Biochemist: The target is an S100/CaBP-9k-type calcium binding subdomain protein from Euteleosteomorpha: MATKYSDLELAINSLVTEFHKAADNGPTMNTTQFQTMVSKQLPAFAKTVENEEGLGQVLQQMGVQSGQDISFENFWNLINKQAVGLFDTTHKDKSIKCNCVLQ

The starting design is a 63-residue minibinder: MEEENIEFIVSIMISAASEVLREFKKRGISTEDVEEAIEKDMSGENAEIAKKIIRMLLEALEQ

Predicted structure:
Amino acid sequence: MATKYSDLELAINSLVTEFHKAADNGPTMNTTQFQTMVSKQLPAFAKTVENEEGLGQVLQQMGVQSGQDISFENFWNLINKQAVGLFDTTHKDKSIKCNCVLQ
Amino acid sequence: MEEENIEFIVSIMISAASEVLREFKKRGISTEDVEEAIEKDMSGENAEIAKKIIRMLLEALEQ
Repeated sequence: MATKYSDLELAINSLVTEFHKAADNGPTMNTTQFQTMVSKQLPAFAKTVENEEGLGQVLQQMGVQSGQDISFENFWNLINKQAVGLFDTTHKDKSIKCNCVLQ
Repeated sequence: MEEENIEFIVSIMISAASEVLREFKKRGISTEDVEEAIEKDMSGENAEIAKKIIRMLLEALEQ
């Protein structure tokens, strides 16, 4: 149980809070709000979404339908790729990868 | 350095989730037990996100 869940929950709450802030306290972001948020807060994707072609590709990968706003689930699809990359860089080779009971 | 930067929040979130997995590995706790524990400590959207993170990390380990 423990403090570890509290740290995880706090981080999740922060992420959800940042999404809603970018959406002007709405349930979804429009494309302009998304571009603004990415440009300031997701440097890995900032260059990609600067032009219409790159933005369209990112939205498609997130599962955003043409003409639709961006839900938290769509946003999570983007974050998921970023998160796996961070995990691979810092954790993959060692303590979690061994013959693990978490199957 | 309490941040509004999503990239930094994700790094903290991944570190916290990795610690949770590491502890469960030490204790021999199954994936089902981890998800059950998350559901008891968190509610609604937070619980679903936490479970997605845990599944994501477990899948990454299988590669």

Where do they meet?

Structural biologist: Every structure and binding outcome here comes from computation, not measurement. The binder's first and third helices cover a hydrophobic target surface that includes L8, I12, L15, W76 and F87, bordered by polar residues such as K4, N13 and Q41.

Biochemist: What does F24Y do in the binder's first helix?

Structural biologist: Predicted binding is about the same. Binder F24 rests against target Y5, whereas the tyrosine finds no steady partner, so that ring contact may be dispensable. The starting design remains the parent sequence, the best so far, against which each candidate is compared.

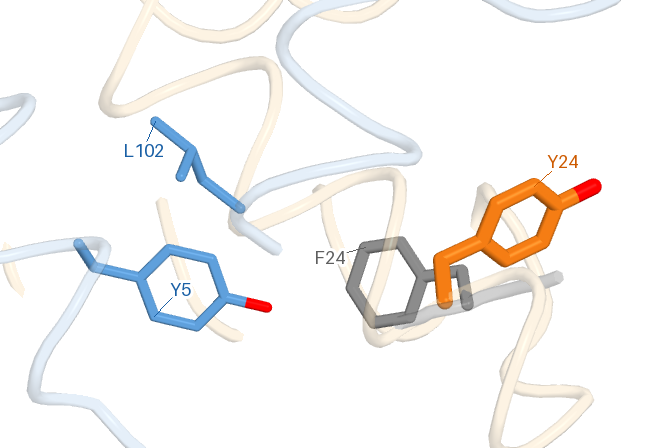
F24Y near target Y5 and L102, with the old side chain gray, the new one orange and target residues blue. Here and below, any dashes link polar atoms that lie close in one sampled model; the discussion ignores those that don't recur across predictions.

Biochemist: And S15D, in the same helix?

Structural biologist: That swap is expected to help. The serine has no consistent target contact, but the aspartate touches target H91 and hydrogen-bonds to it. A carboxylate is a good acceptor for histidine, which may explain the gain. S15D joins the parent sequence.

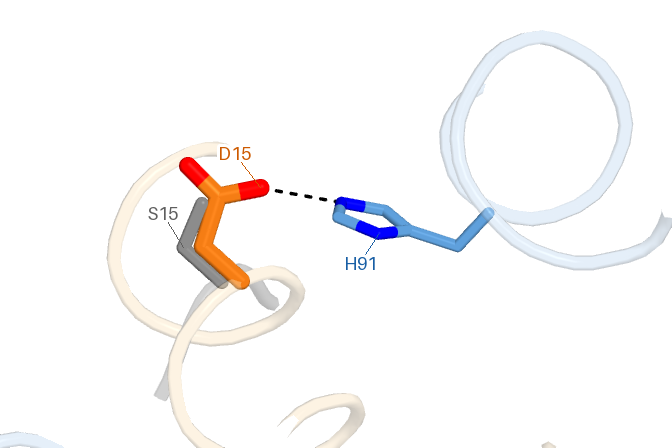
S15D beside target H91.

Biochemist: What about E7R and A17G in the first helix, with E45N in the third?

Structural biologist: This candidate is predicted to bind far more weakly and is dropped. In the parent sequence, E7 contacts target P43 and Q82, A17 meets target L8, and E45 grazes target V16. The candidate cannot be placed reliably, so its contacts are unknown. Glycine may destabilize the helix, or the charge reversal may be unfavorable, but neither is isolated.

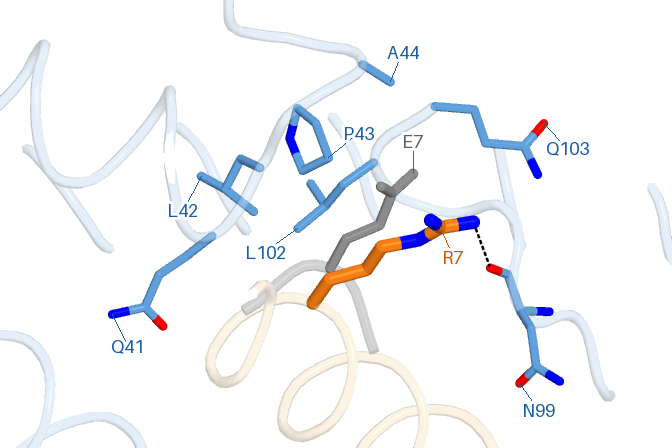
E7R with nearby target residues, including Q41, L42 and P43.

Biochemist: How does L57I fare in the third helix?

Structural biologist: It is expected to make little difference. Either side chain lies against target F87, suggesting that this spot tolerates both hydrophobic shapes. The parent sequence keeps leucine.

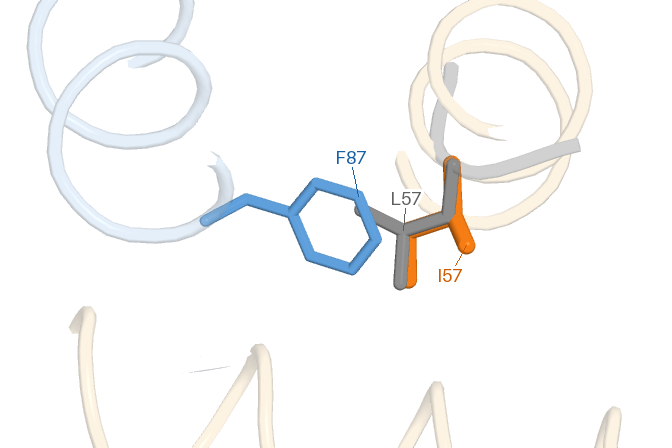
L57I beside target F87.

Biochemist: And V20I, in the first helix?

Structural biologist: Predicted binding hardly changes. Valine touches target K4 and Y5, and the larger isoleucine also reaches L8. Binder M13 meanwhile loses target I12, perhaps offsetting that gain. The parent sequence stays as it is.

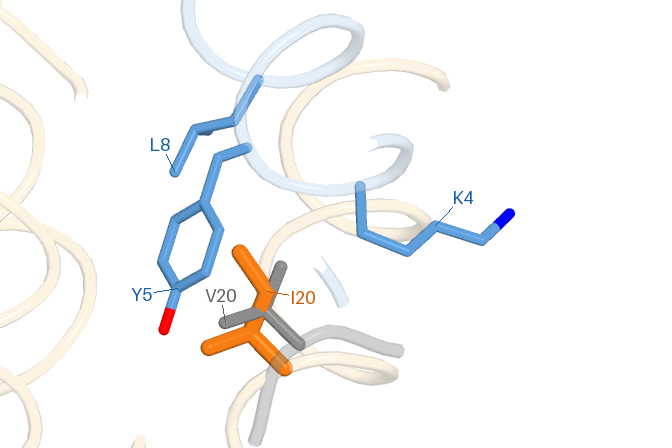
V20I among target K4, Y5 and L8.

Biochemist: Suppose V20I comes with I49L and I53L in the third helix?

Structural biologist: Together they are predicted to bind more tightly, and all three are kept. Binder residue 49 retains target I12 and F72 and adds W76, including a backbone hydrogen bond. Residue 53 moves from target I12 and W76 to N80, while residue 20 still meets target K4 and Y5. Leucine branches farther from the backbone than isoleucine and may seat the helix better, though no single swap can be credited.

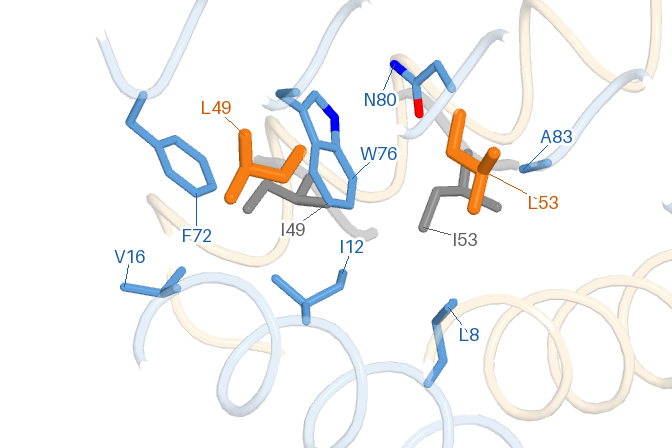
I49L and I53L with target residues including I12, F72, W76 and N80.

Biochemist: What happens with E3Y in the opening loop, plus E7A, D41E and M56N, one in each helix?

Structural biologist: Predicted binding is stronger, and this becomes the parent sequence. Binder E3 only brushes target E18, whereas Y3 leans on target K40. Binder A7 gives up target P43 but preserves the backbone hydrogen bond to Q41, and binder residue 41 stays against target Y5. Binder N56 replaces methionine's packing against target N80 and V84 with a hydrogen bond to N80. Both a ring along lysine's hydrocarbon chain and an amide pairing are plausible gains, but their effects cannot be separated.

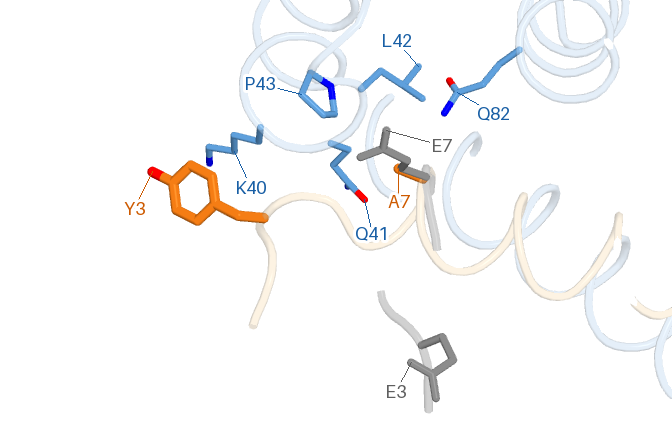
E7A and E3Y near target K40, Q41, L42, P43 and Q82.

Biochemist: What about K52E, a charge reversal in the third helix?

Structural biologist: It is expected to help, and it is carried forward. The lysine hydrogen-bonds to target N77, while the glutamate only skims target W76 and N80. Binder L21 gains target F87, but other contacts disappear, so the contacts offer no clear explanation.

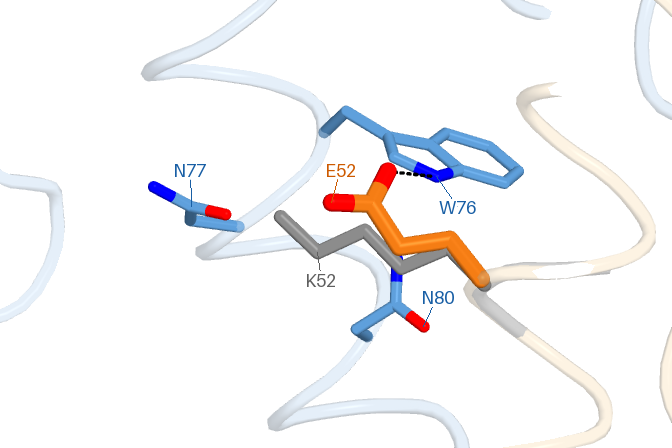
K52E near target W76, N77 and N80.

Biochemist: And E2N in the opening loop, with N46T and A60Y in the third helix?

Structural biologist: The combination is expected to hurt and is set aside. Binder A60 scarcely reaches target V84, while Y60 contacts V84, F87 and D88. However, binder T46 keeps only the hydrogen bond to target N13, losing asparagine's bond to E9. Binder residue 2 loses its faint touch on target Q41, and binder Y3 and E4 release target K40. Those losses may outweigh the added packing.

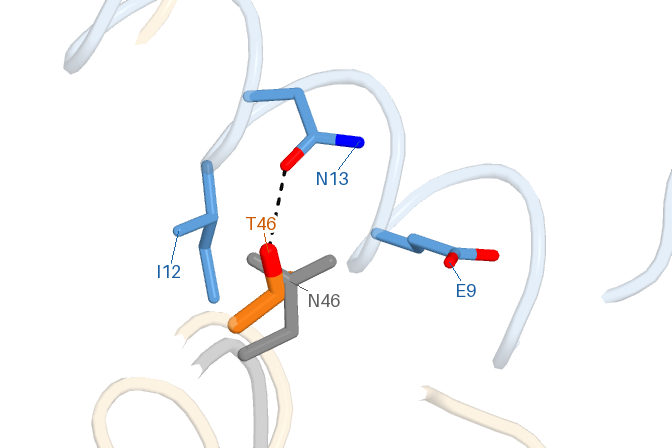
N46T beside target E9, I12 and N13.

Biochemist: How about E2H, with E23Y in the first helix and L61Y in the third?

Structural biologist: Predicted binding is weaker, so none is kept. Binder residue 23 trades a salt bridge with target K4 for contact with target M1. Binder Y61 holds target F87 but loses leucine's contacts with I96 and K97. Binder H2 has no stable partner, and the opening loop again leaves target K40. Any of these could contribute.

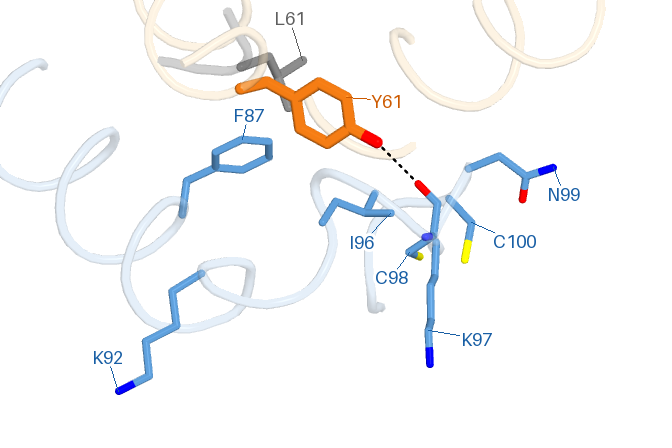
L61Y with target residues including F87, I96 and K97.

Biochemist: What does M13L do in the middle of the first helix?

Structural biologist: That candidate is predicted to bind more weakly. Methionine fits among target L8, A11, L15 and W76, while leucine misses L15. The pocket seems to suit a longer, flexible chain, and methionine stays.

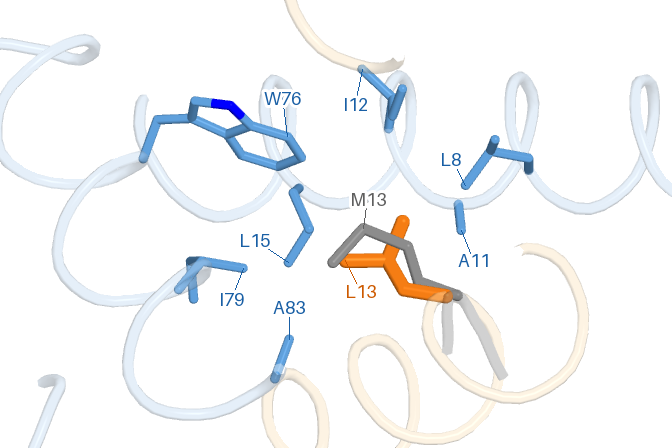
M13L among target residues including L8, A11, L15 and W76.

Biochemist: And L61M, near the binder's C-terminus?

Structural biologist: This swap is expected to hurt. Methionine retains target F87 and I96 but loses K97. Leucine's compact, branched shape may fit this patch better, and it remains in the parent sequence.

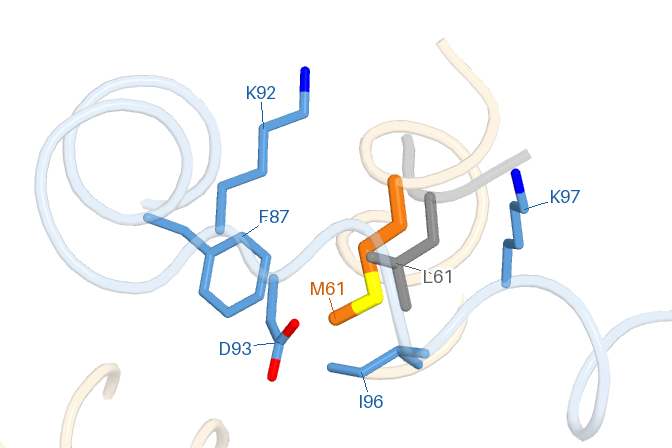
L61M near target F87, K92, D93, I96 and K97.

Biochemist: What about M13R?

Structural biologist: Predicted binding is far weaker, and the swap is discarded. No trustworthy bound arrangement emerges. Methionine's pocket, lined by target L8, A11, L15 and W76, is hydrophobic, so burying a charge there is probably costly.

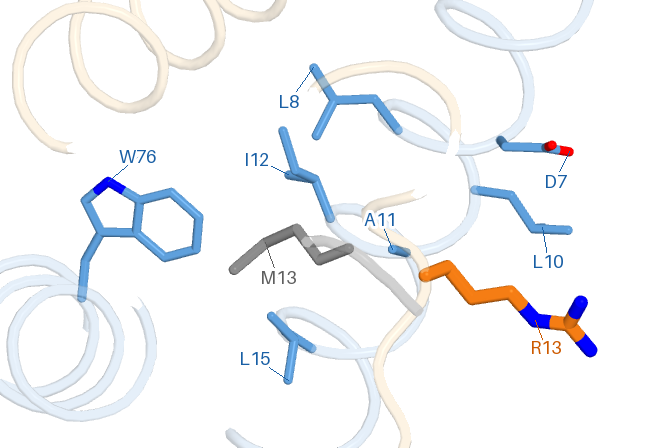
M13R laid onto the parent sequence's pose, with target residues including L8, A11, L15 and W76.

Biochemist: How does L49Y fare in the third helix?

Structural biologist: It is predicted to bind more weakly, so leucine stays. Tyrosine keeps target I12, F72 and W76 and adds a hydrogen bond to E73. Elsewhere, though, the binder's opening loop loses target K40, and binder L21 loses target F87. The bulkier ring may shift how the binder sits.

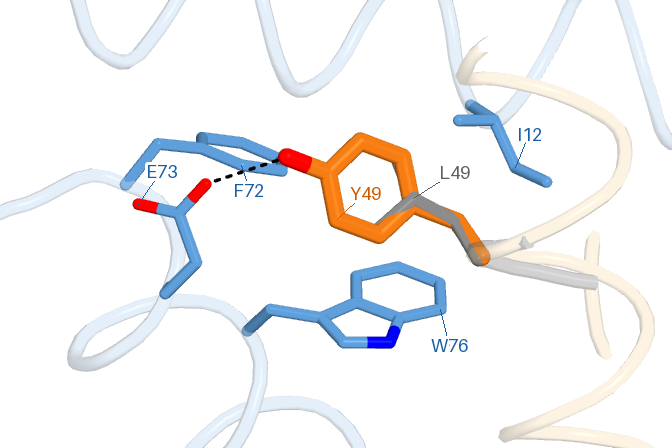
L49Y among target I12, F72, E73 and W76.

Biochemist: And E4P, in the opening loop?

Structural biologist: Proline is expected to hurt here and is not adopted. Binder E4 rests on target P43 and shares a backbone hydrogen bond with target K40, whereas P4 merely grazes target Q41. Proline restricts the backbone and lacks an amide hydrogen, either of which could disrupt that pairing.

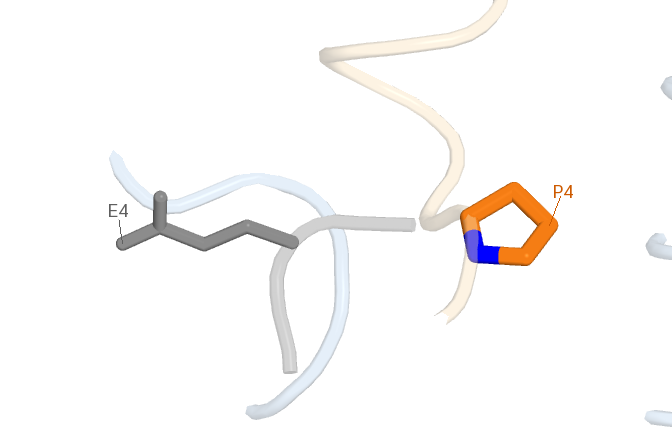
E4P, with the old binder laid onto the new pose and no target residue close enough to draw.

Biochemist: What does E2K do in that loop?

Structural biologist: Predicted binding is weaker, so glutamate stays. It only brushes target Q41, and lysine makes no lasting contact. Binder E4 gains a salt bridge to target K21, but the loop loses target K40 and P43. Every candidate replacing binder E2 loses those contacts, suggesting an indirect role in positioning the loop.

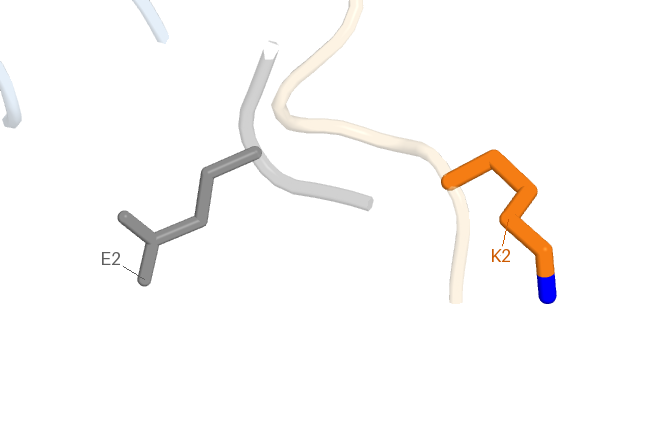
E2K, with the old binder laid onto the new pose and no target residue near enough to show.

Biochemist: Which design is best overall?

Structural biologist: The one carrying E3Y, E7A, S15D, V20I, D41E, I49L, K52E, I53L and M56N. It is predicted to bind far more tightly than the start, with a confidently modelled interface: MEYENIAFIVSIMIDAASEILREFKKRGISTEDVEEAIEKEMSGENAELAKELIRNLLEALEQ

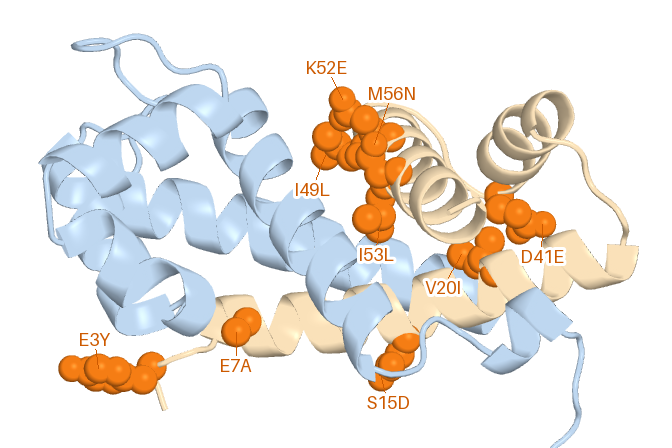
The final complex, with the target pale blue, the binder pale orange and side chains that differ from the start as orange spheres.

Biochemist: So what does this target want from a binder?

Structural biologist: The predictions favor a hydrophobic face of well-fitted side chains. Binder I6, I9, V10 and I14 line the site, flexible M13 fills the pocket by target L15 and W76, and leucines at binder 49 and 61 meet the patches around target F72 and F87.

At the edges, they favor polar partners: binder E23 for target K4, N46 for target E9 and N13, and N56 for target N80, although these positions change only in combinations. Acidic residues at binder 15 and 52 are also expected to help, though neither has a firm contact in the final model. The opening loop does best with binder Y3 and E4 against target K40.

They disfavor arginine or leucine at binder 13, tyrosine at 49, methionine at 61, proline at 4 and lysine at 2. A new local contact may be a poor trade if contacts elsewhere are lost.